Nanobody design against the J domain of DnaJ

The target is the J domain of the chaperone protein DnaJ from Orientia tsutsugamushi.

Target sequence: DYYQVLGVSRTASQEEIKRAYRKLVLKYHPDHNPGDKNAEQKIKNINEAYDILKDEKKRSAYDQLG

Starting nanobody, numbered sequentially along the chain: EVQLVESGGGLVQAGGFLRLSCELRGSFSRTGTMAWFRQAPGKEREFVAGMNYRTHYAEFVKGRFTISRDNAKSTVYLQMSSLKPEDTAIYFCARILSPYLEDAEDFAGYWGRGTQVTVSS

The predicted pose of the binder on its target:
């Protein structure tokens, strides 16, 4: 669940989604976590979730599958 | 433990050219997103150019600047030509912690100290 990955409500605004993503990417980025394979996986998951949820059309499509 | 070091700034006549360098020191991943910003006195810092595996430029650049990367030297360049007095600013390189260059400044994790570019008329 992409909302759970970003730690936001399914009703979160685009601004809330962006803020949540920013906090997570700053925390888990490989520049701050060199060699940390858990952080690498979290960044992949975080970027995947944001790519879908940041785009209103992709978000709407994702929500319909739900 | 990590550092961005700009160089190559200076005084140049209008119509001239400069090449700025940004050396990535430390444990940066070699393929991460990099961008150049500038700040003129009394103005807000503004995006100039950025790259991940594609390049992006602010509209005011209009083909005058080219961003490039030499991964073997861990260095990002900004080649500036046809310089105008309004290009006078401190130029900063930044490491962007998102693969997305829209709103790049919001995702900047590291900044250089800047290098001054002064274009005389």
């Amino acid at each position: 669940d992409y909302y759970q990955v970003l730690g936001v409500s399914r009703t979160a605004s685009q601004e809330e989604i962006k803020r949540a993503y920013r906090k997570l990417v700053l925390k888990y980025h490989p520049d701050h976590n060199p060699g940390d394979k858990n952080a690498e996986q979290k960044i992949k998951n975080i970027n995947e979730a944001y790519d879908i949820l940041k785009d209103e059309k992709k978000r709407s499509a994702y929500d319909q599958l739900g | 433990e990590v550092q961005l070091v700009e160089s190559g700034g200076g005084l140049v006549q209008a119509g001239g050219f400069l090449r700025l360098s940004c050396e990535l020191r430390g444990s940066f991943s070699r393929t991460g997103t990099m961008a150049w910003f500038r700040q003129a006195p009394g103005k807000e810092r503004e995006f100039v150019a950025g790259m991940n595996y594609r390049t992006h430029y602010a509209e005011f650049v209009k083909g005058r600047f080219t961003i490039s990367r030499d991964n073997a030297k861990s260095t990002v360049y900004l080649q500036m030509s046809s310089l105008k007095p309004e290009d006078t600013a401190i130029y900063f390189c930044a490491r962007i912690l998102s693969p997305y260059l829209e709103d790049a400044e919001d995702f900047a994790g590291y900044w250089g100290r800047g290098t001054q570019v002064t274009v005389s008329s």

All complexes described here are computer models, and their binding outcomes are predicted rather than measured.

Trial 1. In the binder's CDR3, D106 forms a salt bridge with target K18 and a backbone hydrogen bond to target R22. What does the longer acid of D106E do?

Prediction: The modelled interface is about as good as before. Glutamate keeps both bonds, suggesting that either length serves. The starting design remains the current lead.

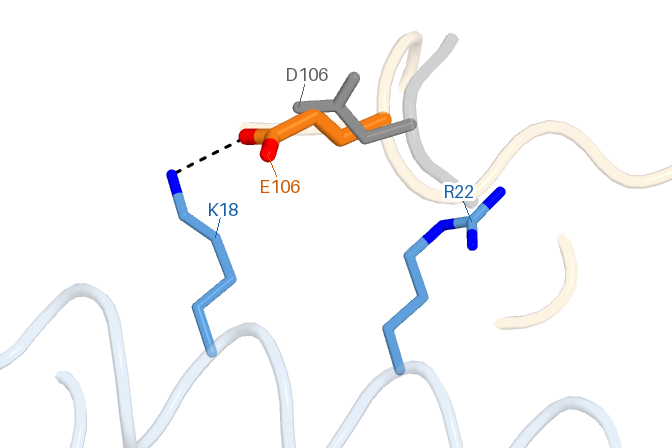
D106E beside target K18 and R22, with the old side chain gray, the new one orange and target residues blue. Each close-up shows one of several predicted models, with close polar atoms joined by dashes; a bond that most other predictions lack is treated as absent in the text.

Trial 2. The ring of binder F107, also in CDR3, lies against K18, Y21 and R22 on a target helix. How does the polar replacement F107Q fare?

Prediction: It underperforms in silico and is dropped. The model cannot place this variant reliably, but glutamine probably covers the tyrosine and the basic residues' carbon chains less well.

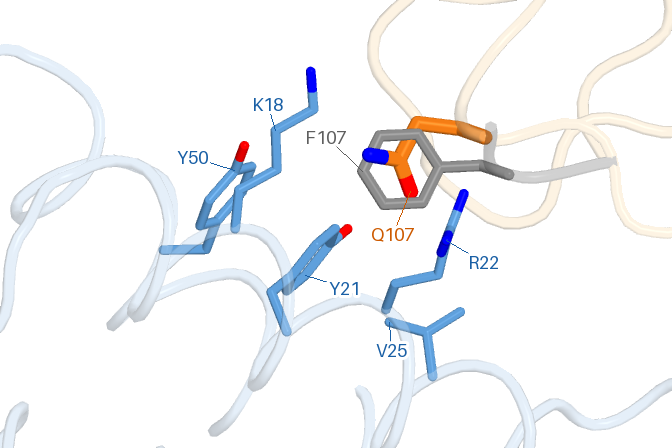
F107Q with target K18, Y21, R22, V25 and Y50.

Trial 3. Binder Y100, in CDR3, rests against Y50, D51 and K54 on another target helix. What happens when Y100F removes its hydroxyl?

Prediction: The modelled interface improves greatly, and this variant becomes the current lead. F100 keeps those neighbours and adds target Y21 and N47, while binder S29 gains a hydrogen bond to target D31. Without the hydroxyl, the ring seems to settle better between the helices.

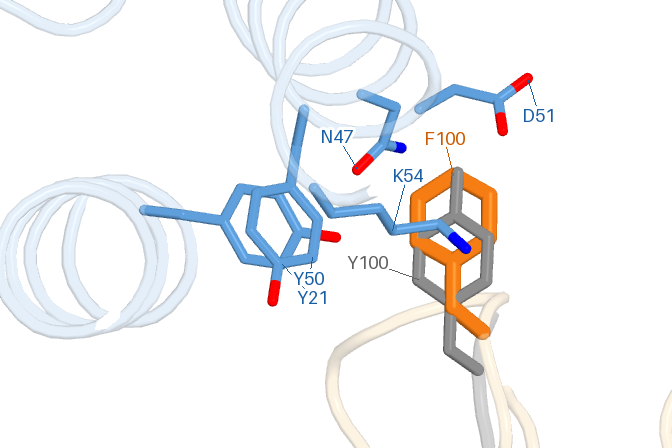
Y100F among target Y21, N47, Y50, D51 and K54.

Trial 4. Binder F100 now spans target Y21, N47, Y50, D51 and K54. With that lysine nearby, what does F100D bring?

Prediction: It is predicted to impair binding severely and is discarded. Aspartate pairs with K54 but gives up the ring's packing, and binder S98 loses its hydrogen bond to target Y21. The salt bridge and some contacts gained elsewhere apparently cannot replace a buried ring.

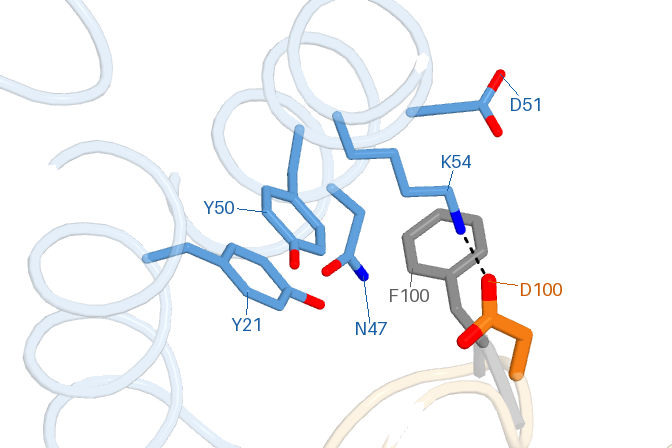
F100D with target Y21, N47, Y50, D51 and K54.

Trial 5. Binder L97, in CDR3, touches target L26 and H29, where a helix gives way to a loop. Does the shift in branching with L97I matter?

Prediction: The modelled interface deteriorates, so leucine stays. Isoleucine keeps both partners and even adds target V25, so the contacts do not explain the result. Branching near the backbone may suit this position poorly.

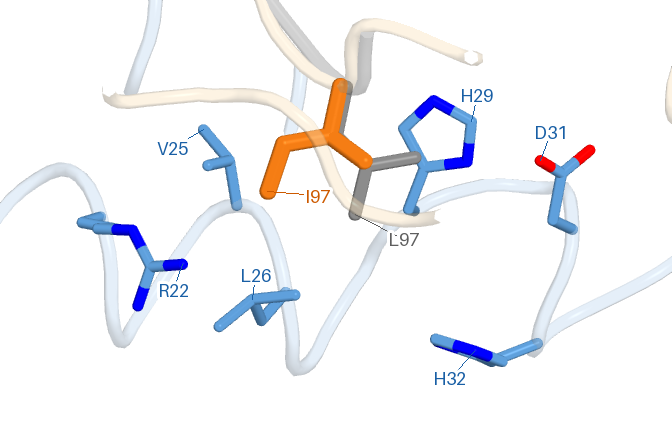
L97I near target R22, V25, L26, H29, D31 and H32.

Trial 6. In CDR3, R95 forms a salt bridge with target D31, S98 hydrogen-bonds to target Y21, and F107 covers target K18, Y21, R22 and Y50. What comes of combining R95Y, S98Y and F107L?

Prediction: The variant underperforms by a wide margin in silico and is dropped. No dependable binding geometry emerges. A lost charge, crowding at 98 and a missing ring could each contribute.

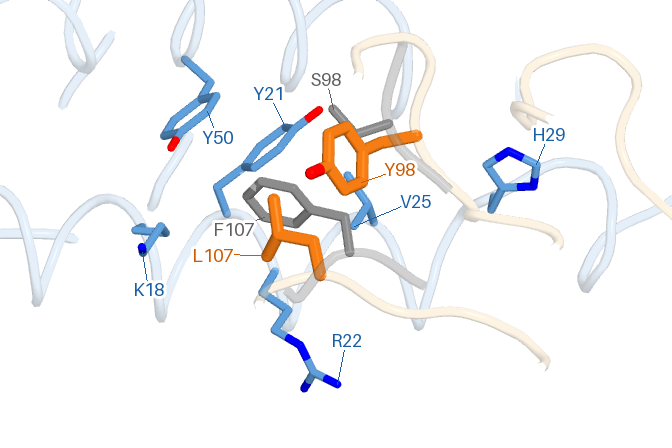
F107L and S98Y, laid onto the earlier design's pose, with target K18, Y21, R22, V25, H29 and Y50.

Trial 7. Binder L97 still lies against target L26 and H29. How does L97Y, a larger ring with a polar tip, compare?

Prediction: It is predicted to improve binding and joins the current lead. Tyrosine keeps those contacts, extends to target V25, D31 and H32, and hydrogen-bonds to the last two. It probably suits a site that is nonpolar on the helix and polar along the loop.

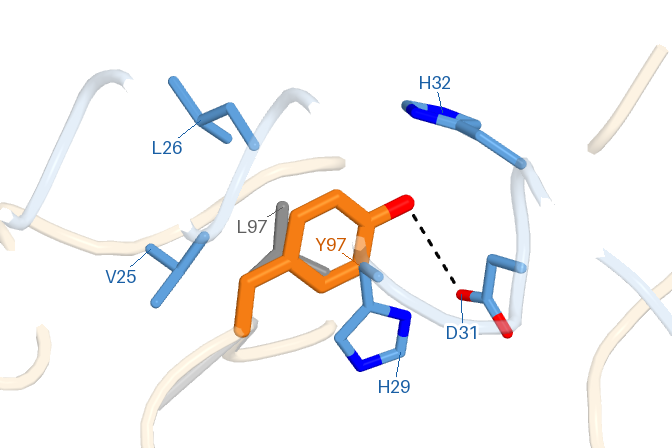
L97Y with target V25, L26, H29, D31 and H32.

Trial 8. Binder Y97 links target V25 and L26 to the H29–H32 loop, P99 touches target N47, and D106 bonds to target K18 and R22. What follows from Y97R, P99A and D106T together?

Prediction: The modelled interface deteriorates sharply, and none is kept. R97 retains L26, H29 and H32 but loses V25 and D31. A99 trades N47 for a backbone hydrogen bond to target Y21, and T106 only grazes R22. Lost packing and the missing K18 salt bridge are likely causes, though their shares are unknown.

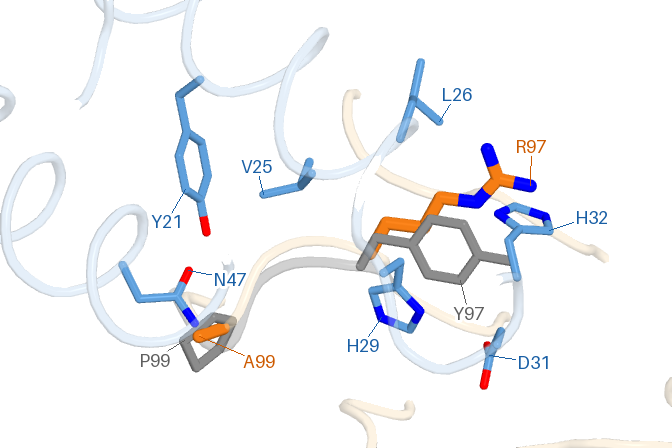
Y97R and P99A with target Y21, V25, L26, H29, D31, H32 and N47.

Trial 9. Binder I96, in CDR3, only brushes target H29. What does I96P do at such a peripheral position?

Prediction: It is predicted to impair binding heavily and is set aside. Proline brushes H29 too, but neighbouring Y97 loses its packing against target D31 and its hydrogen bond to H32, and binder S29 loses a hydrogen bond to D31. Proline's restricted backbone may distort CDR3.

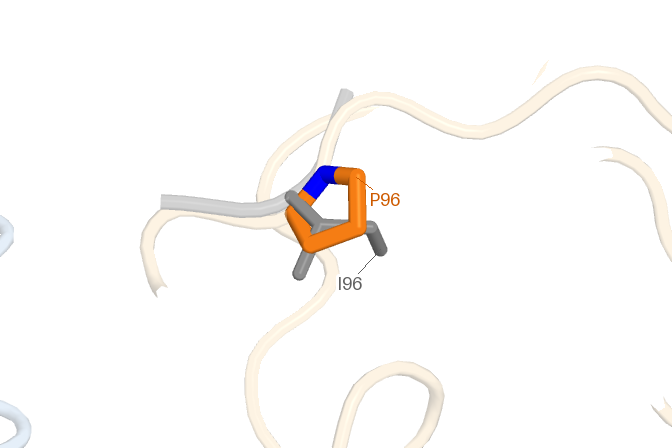
I96P, with no target residue close enough to be drawn.

Trial 10. Binder D106 still bonds to target K18 and R22. Does D106E behave differently now that Y97 and F100 are present?

Prediction: It performs about equally in silico, and the current lead is unchanged. The salt bridge and backbone hydrogen bond persist, again suggesting that charge matters more than length.

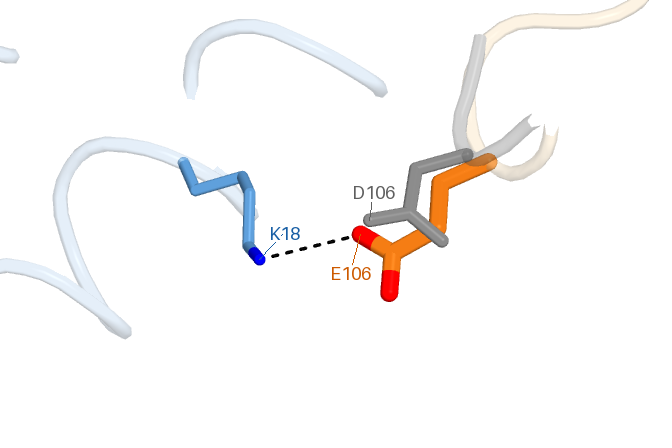
D106E beside target K18.

Trial 11. In CDR1, binder S29 touches target P30 and hydrogen-bonds to D31, while binder R30 has no lasting partner. In CDR3, D106 holds target K18 and R22. How do S29P, R30S and D106E fare together?

Prediction: The variant outperforms the current lead in silico, and all three mutations are carried forward. P29 gives up the hydrogen bonds but nestles against P30 and D31, and S30 remains unengaged. E106 keeps its bonds and adds packing against K18, while binder Y110 gains contact with D31. Since D106E alone changed little, a better-shaped CDR1 is a plausible explanation, but neither CDR1 mutation is tested alone.

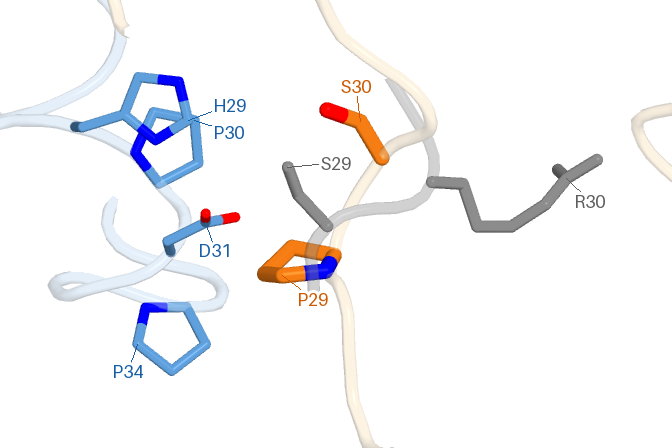
S29P and R30S near target H29, P30, D31 and P34.

Trial 12. Binder S98 sits against target Y21 and hydrogen-bonds to it. What is the effect of removing the side chain with S98G?

Prediction: The modelled interface deteriorates markedly, so serine stays. Glycine only skims target Y21, V25, H29 and N47. Packing also disappears between binder D103 and target K18, and between binder F107 and target Y50, suggesting that serine helps position the wider loop.

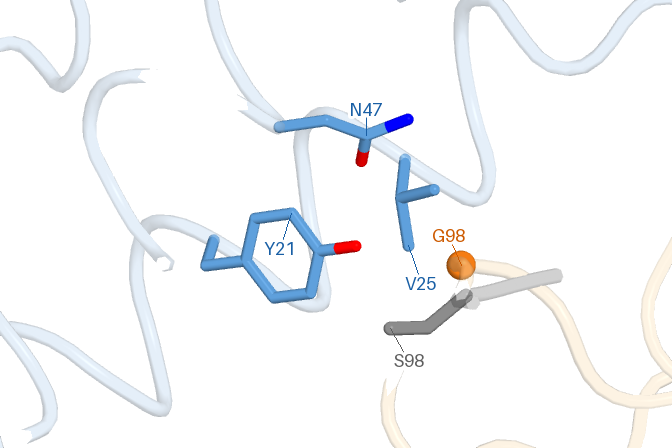
S98G with target Y21, V25 and N47.

Trial 13. Binder Y110, at the end of CDR3, leans on target D31. What does deleting its hydroxyl with Y110F do?

Prediction: The mutation is predicted to leave binding about the same and is not adopted. Phenylalanine makes the same contact, so the hydroxyl seems to add little.

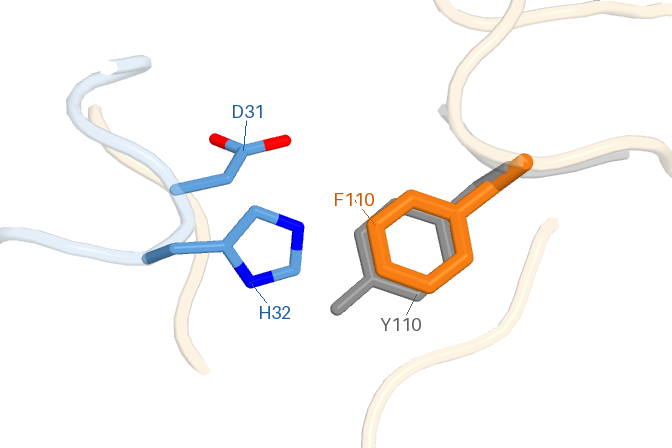
Y110F beside target D31 and H32.

Trial 14. Binder Y97 hydrogen-bonds to target D31 and H32, F100 sits between target Y21 and the N47–K54 stretch, and D103 in CDR3 pairs with target K18. What do the conservative mutations Y97F, F100W and D103E do together?

Prediction: The variant underperforms badly in silico and is dropped. All three residues keep their neighbours, but F97 cannot make tyrosine's hydrogen bonds. Binder S98 also loses its bond to Y21, although Y110 gains one to H32. The missing hydroxyl or the bulkier tryptophan could be responsible, but neither is isolated.

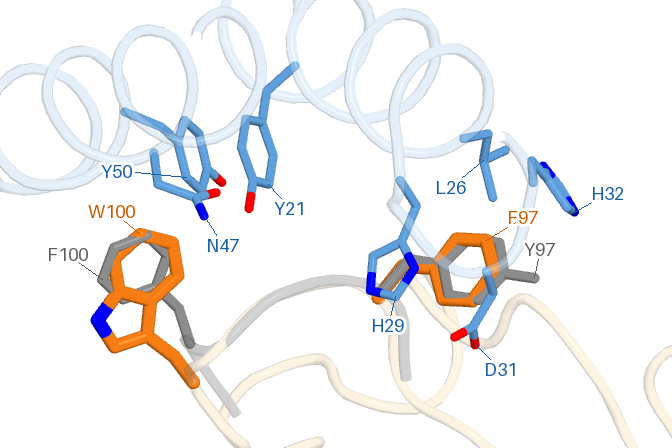
Y97F and F100W with target Y21, L26, H29, D31, H32, N47 and Y50.

Trial 15. Binder Y97 reaches from target V25 to H32, E106 bonds to target K18 and R22, and F107 covers those two along with Y21 and Y50. What happens with the smaller side chains of Y97G, E106D and F107L?

Prediction: The combination is predicted to impair binding greatly and is discarded. G97 makes only glancing contacts, D106 loses K18, and L107 shifts to target R22, V25 and H29. Aspartate served at 106 earlier, so removing both rings is the likelier reason for the rearrangement.

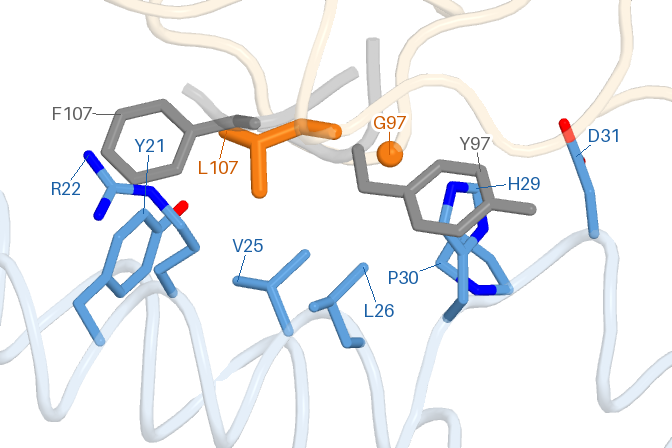
Y97G and F107L with target Y21, R22, V25, L26, H29, P30 and D31.

Trial 16. Binder F28, in CDR1, grazes target D31, Y97 bonds to target D31 and H32, and D103 pairs with target K18. What is the result of F28L, Y97P and D103L?

Prediction: The variant underperforms severely in silico and is not kept. Its position on the target is uncertain, so new contacts cannot be read. Losing the tyrosine and the acid, or constraining CDR3 with proline, could all play a part.

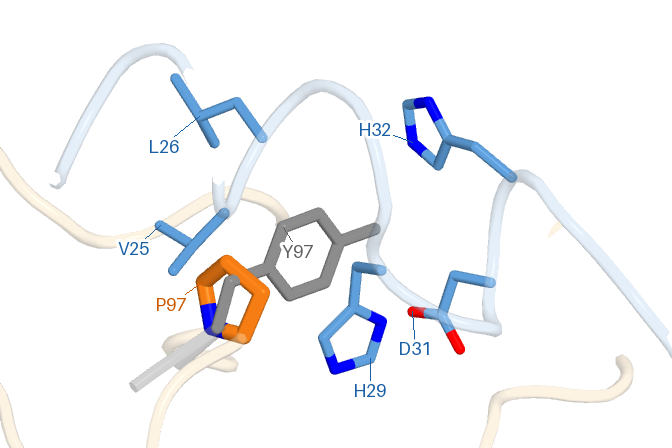
Y97P, laid onto the earlier design's pose, with target V25, L26, H29, D31 and H32.

Trial 17. Binder F100 contacts target Y21, N47, Y50, D51 and K54. How does restoring the hydroxyl with F100Y play out in this later design?

Prediction: The modelled interface deteriorates, and phenylalanine stays. Tyrosine hydrogen-bonds to the backbone of N47 but no longer packs against N47 or Y21. As in trial 3, close seating of the ring seems worth more than a hydroxyl.

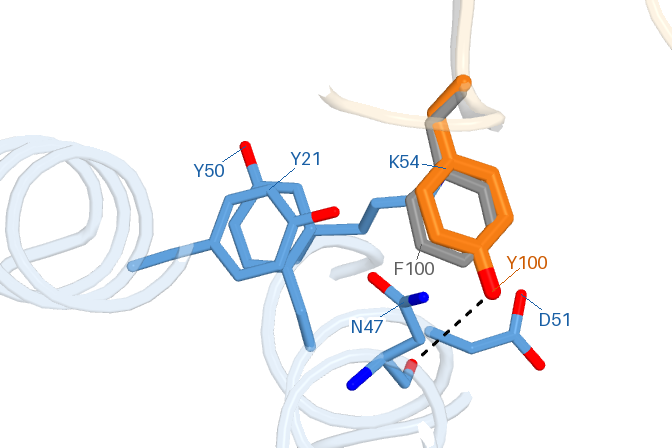
F100Y among target Y21, N47, Y50, D51 and K54.

Trial 18. Binder D103 both lies against target K18 and forms a salt bridge with it. What does the uncharged replacement D103L do by itself?

Prediction: It is predicted to impair binding strongly and is rejected. Leucine still touches K18 but cannot pair with its charge, which points to the salt bridge as the main contribution here.

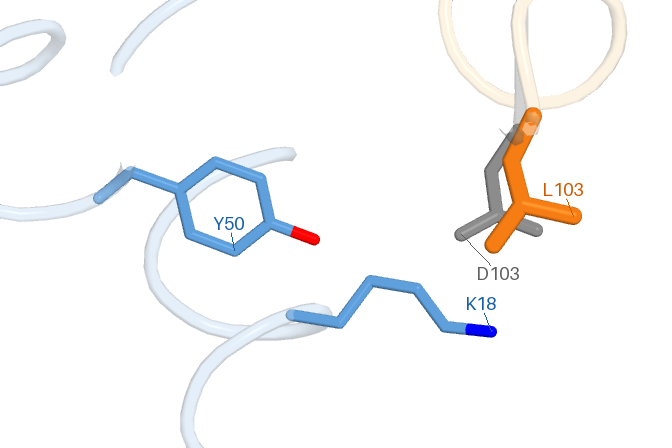
D103L with target K18 and Y50.

The best design overall comes from trial 11 and carries S29P, R30S, L97Y, Y100F and D106E. It far outperforms the starting nanobody in silico, and its interface is modelled with confidence.

Final sequence: EVQLVESGGGLVQAGGFLRLSCELRGSFPSTGTMAWFRQAPGKEREFVAGMNYRTHYAEFVKGRFTISRDNAKSTVYLQMSSLKPEDTAIYFCARIYSPFLEDAEEFAGYWGRGTQVTVSS

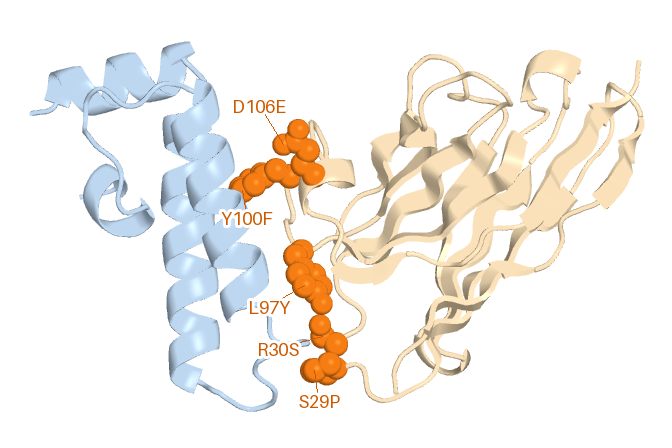
The whole final complex, with the target pale blue, the binder pale orange and side chains that differ from the start as orange spheres.

What does this target want from a binder? The predictions favor an interface carried by CDR3, with phenylalanine at 100 between target Y21 and Y50, phenylalanine at 107 over K18, Y21 and R22, and tyrosine at 97 reaching from V25 and L26 to hydrogen-bond with D31 and H32. They also favor serine at 98 against target Y21 and an acid at 103 facing K18. Either acid serves at 106, and either tyrosine or phenylalanine at 110.

Binder R95 and E102 form salt bridges with target D31 and K54, and P99 touches N47, though none is tested alone. P29 against the target loop is favored as part of a set with S30 and E106. The predictions argue against aspartate or tyrosine at 100, glutamine at 107, isoleucine at 97, glycine at 98, proline at 96 and leucine at 103.